The target was the IclR-ED domain-containing protein from Klebsiella pneumoniae.

Target sequence: MGSGCPFSVPPGRLWLASLPEAECETVLQRITREQRTPYTVTDIASLMEKIAQVRRQGYATIEQEFEIGMLVLAVPLTDREGTWWGALSLTSHQSRTSLEALCRDHLDLLYSAQAMLVG

Starting minibinder sequence: EDVRVRVSVSEGWPYSFEFELRGKDTNLTIQIAFPGLSDETFELVARIIRLFLKHLGAPPEITEEALRLLEEERERRRQ

Co-folded model of the target and the binder:
């Protein structure tokens, strides 16, 4: 479980996106949604929208929600049997890159690694 | 230029492998989380390490160090 909030870290957000919408909302209602930075999204409606975006695009981005300056790009890992293994994520810092650059430079690499579970 | 690789595995579910690549122009943390640990998960992580370090242009000795650290974690868990 680690010390972070599941809704604001890549494994947790991707796991939430793997759940049916009603179950996802129930989980969010039950957990403590700590405001770790001014950028942490804690509102359930807003979180559900961000999670819906993850479902639509197939990857998650998290910008400064756990730590100021922290940028995260992540993809889910699912094996050939359909078992959700979790997440593959890259974390960097806005002092060295931008979220846009992180996605441009590395998203294809994440997809290549994701494919290793199915291939 | 000092490039370092660190590997760690969490103790509980979900199990996560963390690799930090730190250098002058590189500061990335790679995290892979699994619902369980097996020889298969360690082999998959090794393949991912090779893929990422090749993509990032890491010197071969850094890749070998990362794989050694991964094997140390594997042996530690076998006790």
């Amino acid at each position: 479980m680690g010390s972070g909030c599941p809704f604001s870290v890549p494994p947790g957000r991707l796991w939430l996106a793997s759940l049916p919408e009603a179950e996802c909302e129930t989980v969010l209602q039950r957990i403590t949604r700590e405001q770790r930075t001014p950028y942490t999204v804690t509102d359930i409606a807003s979180l559900m929208e961000k999670i819906a975006q993850v479902r639509r695009q197939g990857y998650a981005t998290i910008e400064q929600e756990f730590e100021i300056g922290m940028l995260v790009l992540a993809v889910p890992l699912t094996d050939r049997e359909g078992t959700w293994w979790g997440a593959l994520s890259l974390t960097s810092h806005q002092s060295r890159t931008s979220l846009e650059a992180l996605c441009r430079d590395h998203l294809d690499l994440l997809y290549s690694a994701q494919a290793m579970l199915v291939g | 230029e000092d490039v370092r690789v660190r590997v760690s595995v969490s103790e509980g579910w979900p199990y996560s492998f963390e690799f930090e690549l730190r250098g002058k122009d590189t500061n990335l943390t790679i995290q892979i989380a699994f619902p369980g640990l097996s020889d298969e998960t360690f082999e998959l992580v090794a393949r991912i390490i090779r893929l990422f370090l090749k993509h990032l242009g890491a010197p071969p000795e850094i890749t070998e160090e990362a794989l050694r650290l991964l094997e140390e974690e594997r042996e530690r868990r076998r006790q």

All structures and binding outcomes here were predicted by computer, and none was measured.

With F34L, R47K and L56V in the binder, the predicted interaction was undisturbed. F34, on the binder's third strand, had rested against target W85, whereas leucine only grazed target W85 and L77. On the binder's first helix, K47 loosened its hold on target M116 and V56 lost a faint contact with target H106. These contacts seemed to have some slack. The starting sequence remained the working design.

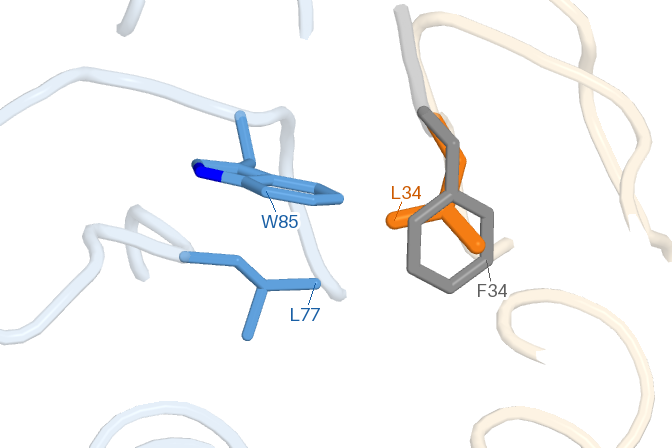
F34L near target L77 and W85, with the old side chain gray, the new one orange and target residues blue. In every panel, a dashed line is a polar contact in that particular model; the text goes by what most predictions agree on, which may be fewer bonds.

What N27M and L44K did to predicted binding was to leave it about level. Strand residue N27 gave up a backbone hydrogen bond to target S92 and contact with target R96. In the helix, K44 left target M116 but hydrogen-bonded to the backbone of target L117, and binder H55 gained a hydrogen bond to target H106. Gains may have offset losses; neither mutation was kept.

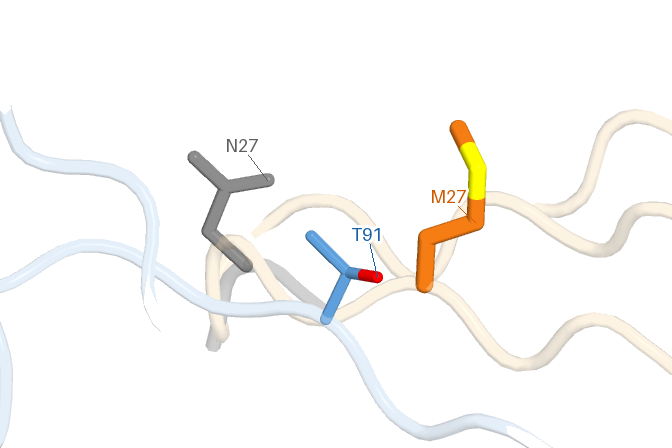
N27M near target T91, with the old binder laid onto the new pose.

After T29V, A33Y and H55V, predicted affinity was much the same. Strand positions 29 and 33 still paired with target T91 and A87 through backbone hydrogen bonds, which many side chains can support. Y33 lay against target P11 and A87, and helix residue V55 still met target L109. The working design was unchanged.

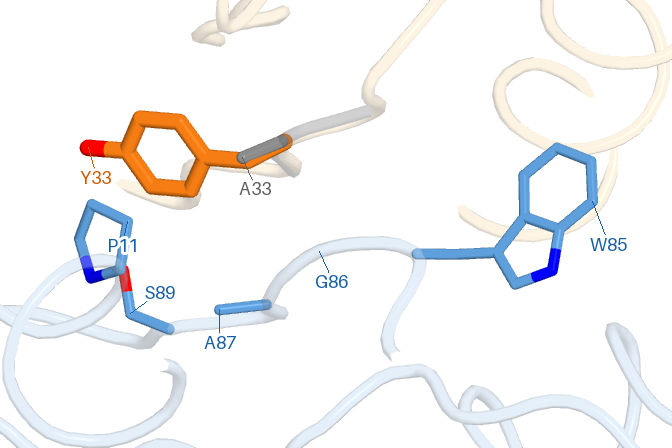
A33Y with target P11, W85, G86, A87 and S89.

For L28A, F34V and I48M together, the predicted direction of binding was downward. The shortened strand residues A28 and V34 no longer sat against target H106 and W85, respectively. Helix residue M48 reached target L77 as well as A113, but binder I30 and F52 both lost target L90. Thinner hydrophobic packing was a plausible cause.

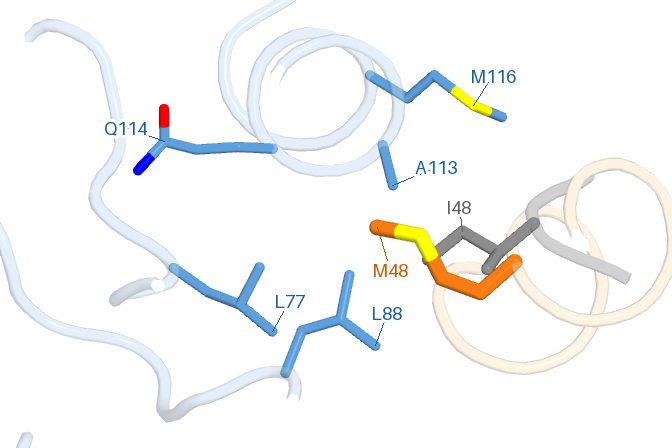
I48M with target L77, L88, A113, Q114 and M116.

The next candidate carried A33L, F52V and H55F; relative to the working design, modelled binding deteriorated. Helix residue F52 had spanned target L88, L90, L109 and L110, but valine reached only L88. F55 spread along the target helix, and L33 moved to target W15 and W84. The pose shifted and the strand pairing slipped, with binder T29 now bonding to target S89 instead of T91. Losing the large aromatic anchor may have allowed the slip.

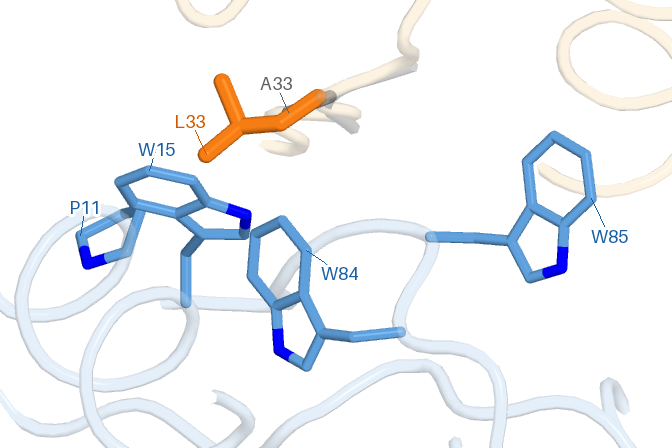
A33L with target P11, W15, W84 and W85, the old binder laid onto the new pose.

As far as predicted binding went, T29H, Q31N and R47I were detrimental. The backbone bonds from positions 29 and 31 to target T91 and S89 survived, and I47 still touched target M116. Elsewhere on the binder helix, T41, L44 and L51 lost target W85, M116 and S112, respectively. The helix may have sat less snugly, but no single mutation could be blamed.

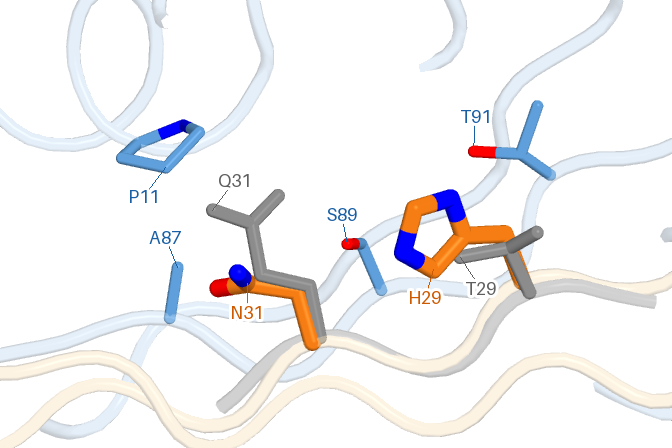
Q31N and T29H with target P11, A87, S89 and T91.

Due to I30L and I48N, the modelled interaction was undermined. The pose shifted, with strand position 30 moving from target L90 to L88 and position 48 from target A113 to L117. Binder F34 and T41 also came off target W85. A polar asparagine probably suited this hydrophobic surface poorly, though leucine's different branching could have contributed.

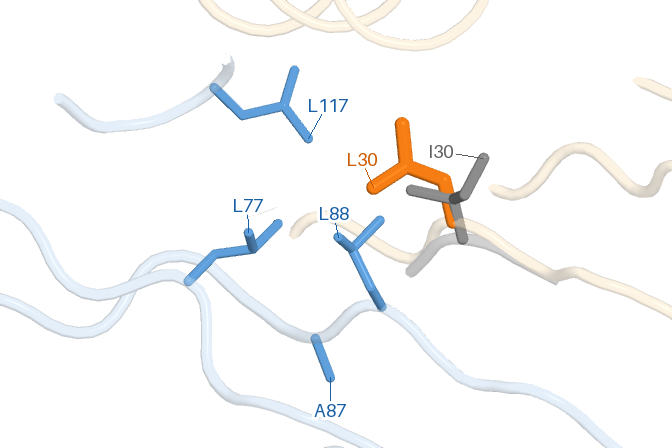
I30L with target L77, A87, L88 and L117, the old binder laid onto the new pose.

With A33V and I48M, predicted binding went down. V33 kept alanine's contact with target P11 and its backbone bond to target A87. As before, M48 extended to target L77 while binder F52 lost target L90. The repetition cast suspicion on methionine at 48, without isolating it.

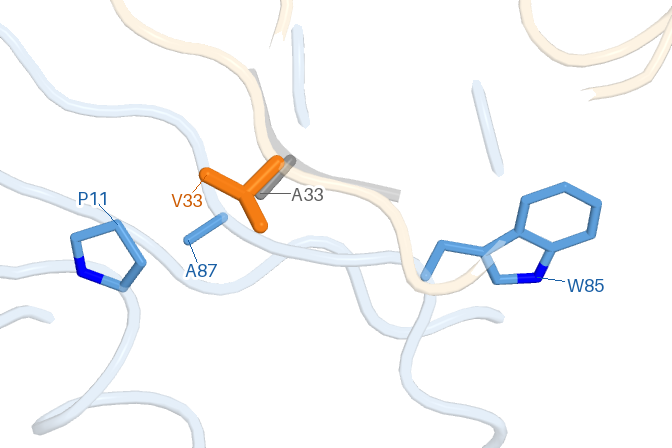
A33V with target P11, W85 and A87.

After L28H, A33G and L51V, predicted affinity was lower. Helix residue L51 had covered target L109, S112, A113 and M116, and the shorter valine retained only M116. G33 had no side chain to offer target P11. H28 moved from target H106 to L90, which binder I30 and F52 no longer touched. Reduced nonpolar coverage likely mattered.

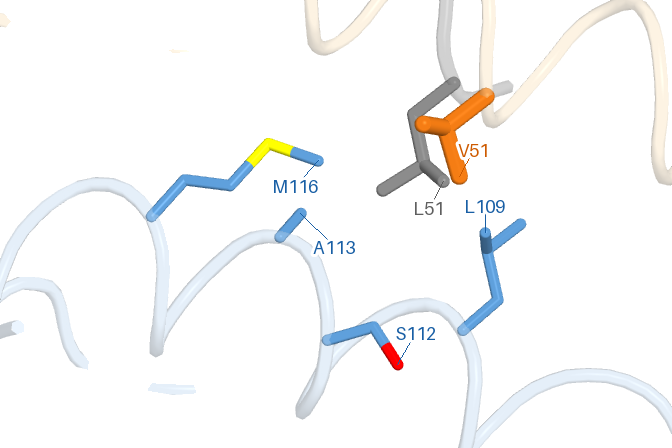
L51V with target L109, S112, A113 and M116.

For L28T, Q31Y and R47I, the binding prediction pointed downward. The original residues had engaged target H106, S89 and M116, respectively, but this candidate could not be placed reliably on the target. There were therefore no trustworthy new contacts to explain the decline.

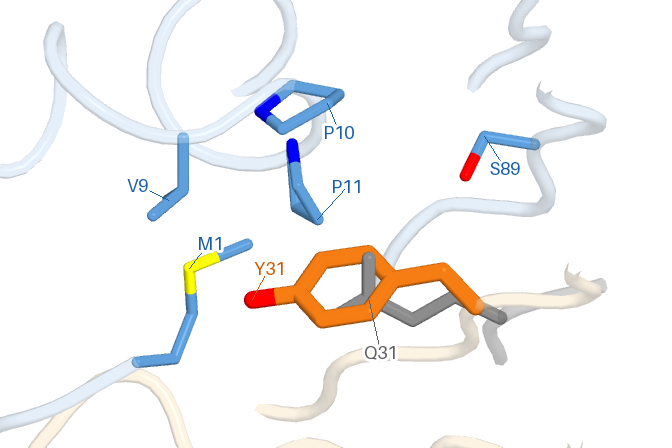
Q31Y with target M1, V9, P10, P11 and S89.

N27W and A33L came next; against the working design, modelled binding persisted essentially unchanged. W27 traded target S92 and R96 for H93. L33 kept the contact with target P11 and the backbone bond to A87, so leucine here did not by itself force the earlier strand slip. The mutations were not carried forward.

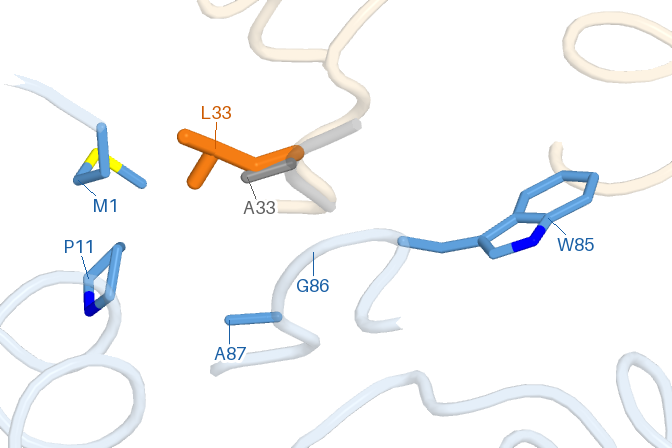
A33L with target M1, P11, W85, G86 and A87.

For predicted binding, W13P, N27G and A33S were neutral. Loop position 13 had no lasting target contact before or after. G27 merely brushed target T91 and S92, while binder D25 picked up a backbone hydrogen bond to target R96. S33 lost target P11 but stayed paired with A87, suggesting that the P11 contact was dispensable here. The working design stood.

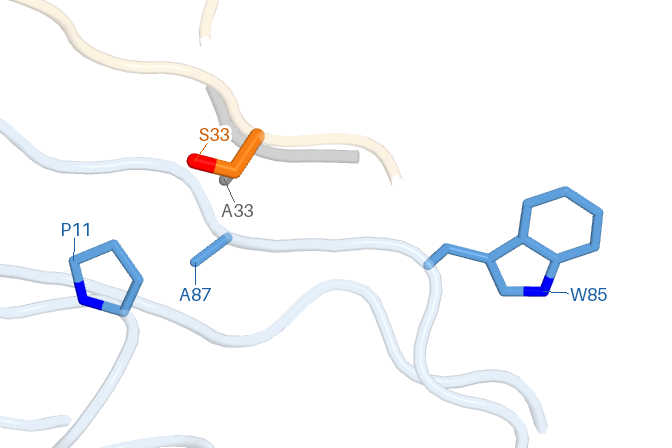
A33S with target P11, W85 and A87.

Due to A33N and R47Y, the predicted interaction was weakened. N33 left target P11, and its backbone bond moved from target A87 to W85. Y47 still met target M116, but binder L44 no longer did, and binder P35 and T41 lost target W85. Disturbed pairing at this end of the strand was a possible explanation.

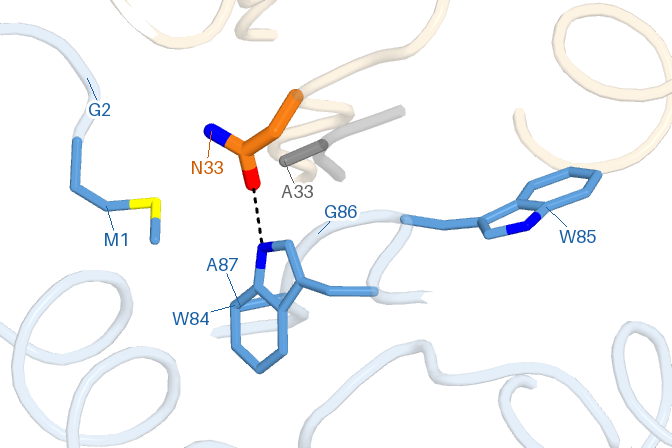
A33N with target M1, G2, W84, W85, G86 and A87, the old binder laid onto the new pose.

When F34M and H55F were introduced, predicted binding stayed put. M34 only skimmed target W85, while F55 added target S112 to its contact with L109. Neither was adopted. Since A33L and H55F had now each been tolerated in other combinations, F52V became the likeliest cause of the decline when those three came together.

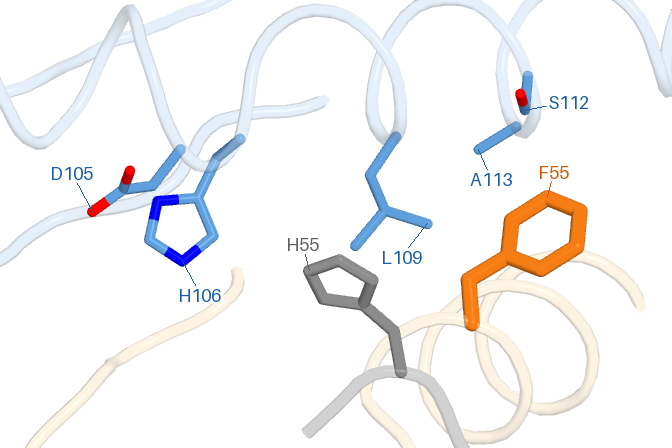
H55F with target D105, H106, L109, S112 and A113.

After Q31L and I48Y, expected affinity was about the same. L31 stayed paired with target S89 and gained target P11. Y48 touched target L77, A113 and M116 and hydrogen-bonded to the A113 backbone. Binder F52 again lost target L90, so that loss alone seemed insufficient to explain the I48M results. The added contacts brought no net gain and the candidate was set aside.

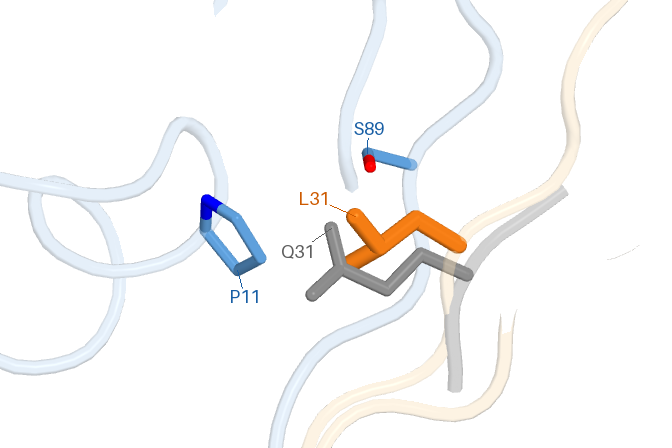
Q31L with target P11 and S89.

For Q31E and G36R, the predicted direction of binding was upward. E31 kept glutamine's backbone pairing with target S89, and loop residue R36, like the glycine before it, made no persistent target contact. Binder L28 gained target L90, while binder L44 lost target M116. These contacts did not explain the improvement; altered charge or a less flexible loop might have contributed. This candidate became the working design.

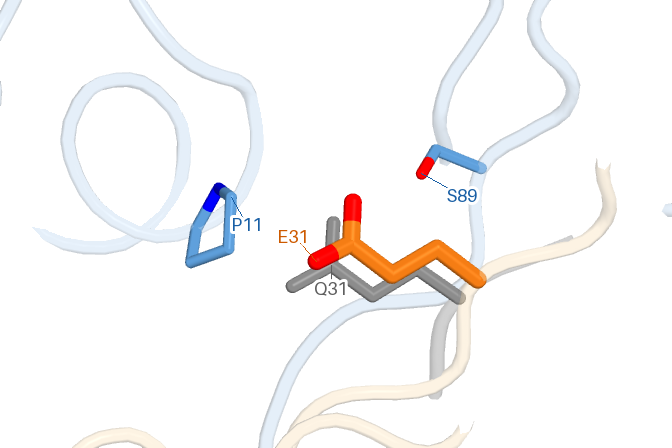
Q31E with target P11 and S89.

N27G, T41F and H55Y were tried on the new working design, and modelled binding deteriorated. G27 exchanged contact with target R96 for a backbone bond to T91. Y55 kept target L109 and hydrogen-bonded to the backbone of target D105. Helix residue F41 still met target W85, but binder F34 lost target L77 and binder P35 lost target W84. The bulky ring at 41 may have crowded that corner, and the candidate was dropped.

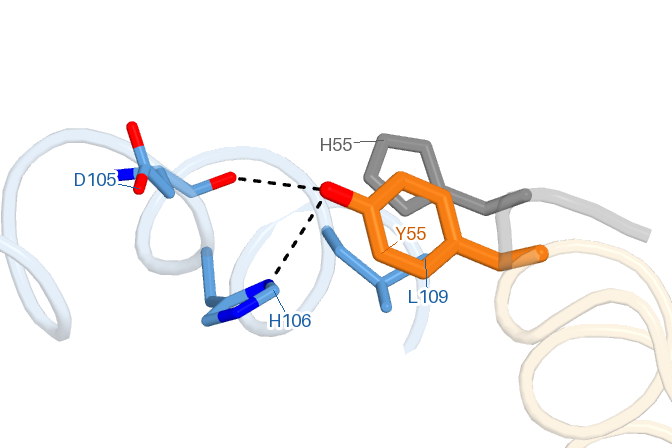
H55Y with target D105, H106 and L109.

As far as predicted binding went, P14E, I32M and A33H were strongly beneficial. Loop position 14 moved from target P11 to C5. On the strand, M32 kept isoleucine's contact with target L88, and H33 kept both target P11 and the backbone bond to A87. Binder L44 gained target W85 and L117, while binder T41 lost W85. Removing proline may have freed the loop to lie along the target's N-terminal segment, though no mutation was isolated. All were carried forward.

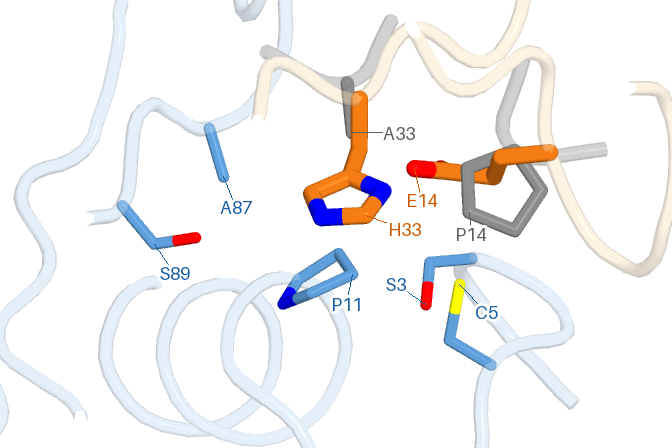
A33H and P14E with target S3, C5, P11, A87 and S89.

That candidate was the best overall, carrying P14E, Q31E, I32M, A33H and G36R, and was predicted to bind far better than the start.

Final sequence: EDVRVRVSVSEGWEYSFEFELRGKDTNLTIEMHFPRLSDETFELVARIIRLFLKHLGAPPEITEEALRLLEEERERRRQ

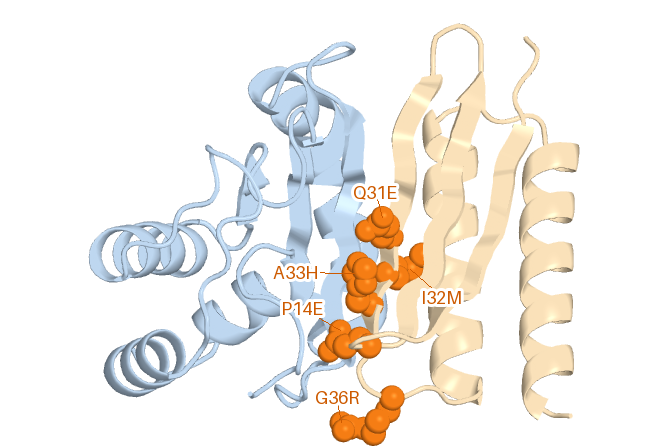
The final complex, with the target pale blue, the binder pale orange and side chains that differ from the start as orange spheres.

The predictions favored a binder strand held in register, with the backbones of positions 29, 31 and 33 paired to target T91, S89 and A87. Between them, hydrophobic L28 and I30 covered target L90, and M32 covered target L88. On the binder helix, the favored residues were a large aromatic at 52 against target L88, L90, L109 and L110, leucine at 51 along the target helix, and isoleucine at 48 against target L88 and A113. Binder F34 and L44 covered target W85, and loop residues W13 and E14 added contact around target C5. Positions 27 and 55 accepted varied side chains.

The gains came with glutamate at 31 plus arginine at 36, then glutamate at 14, methionine at 32 and histidine at 33, so they were supported only as sets. The predictions disfavored combinations that shrank L51 or F52, replaced L28, put methionine or asparagine at 48, put isoleucine or tyrosine at 47, enlarged T41 to phenylalanine, or shifted the strand pairing.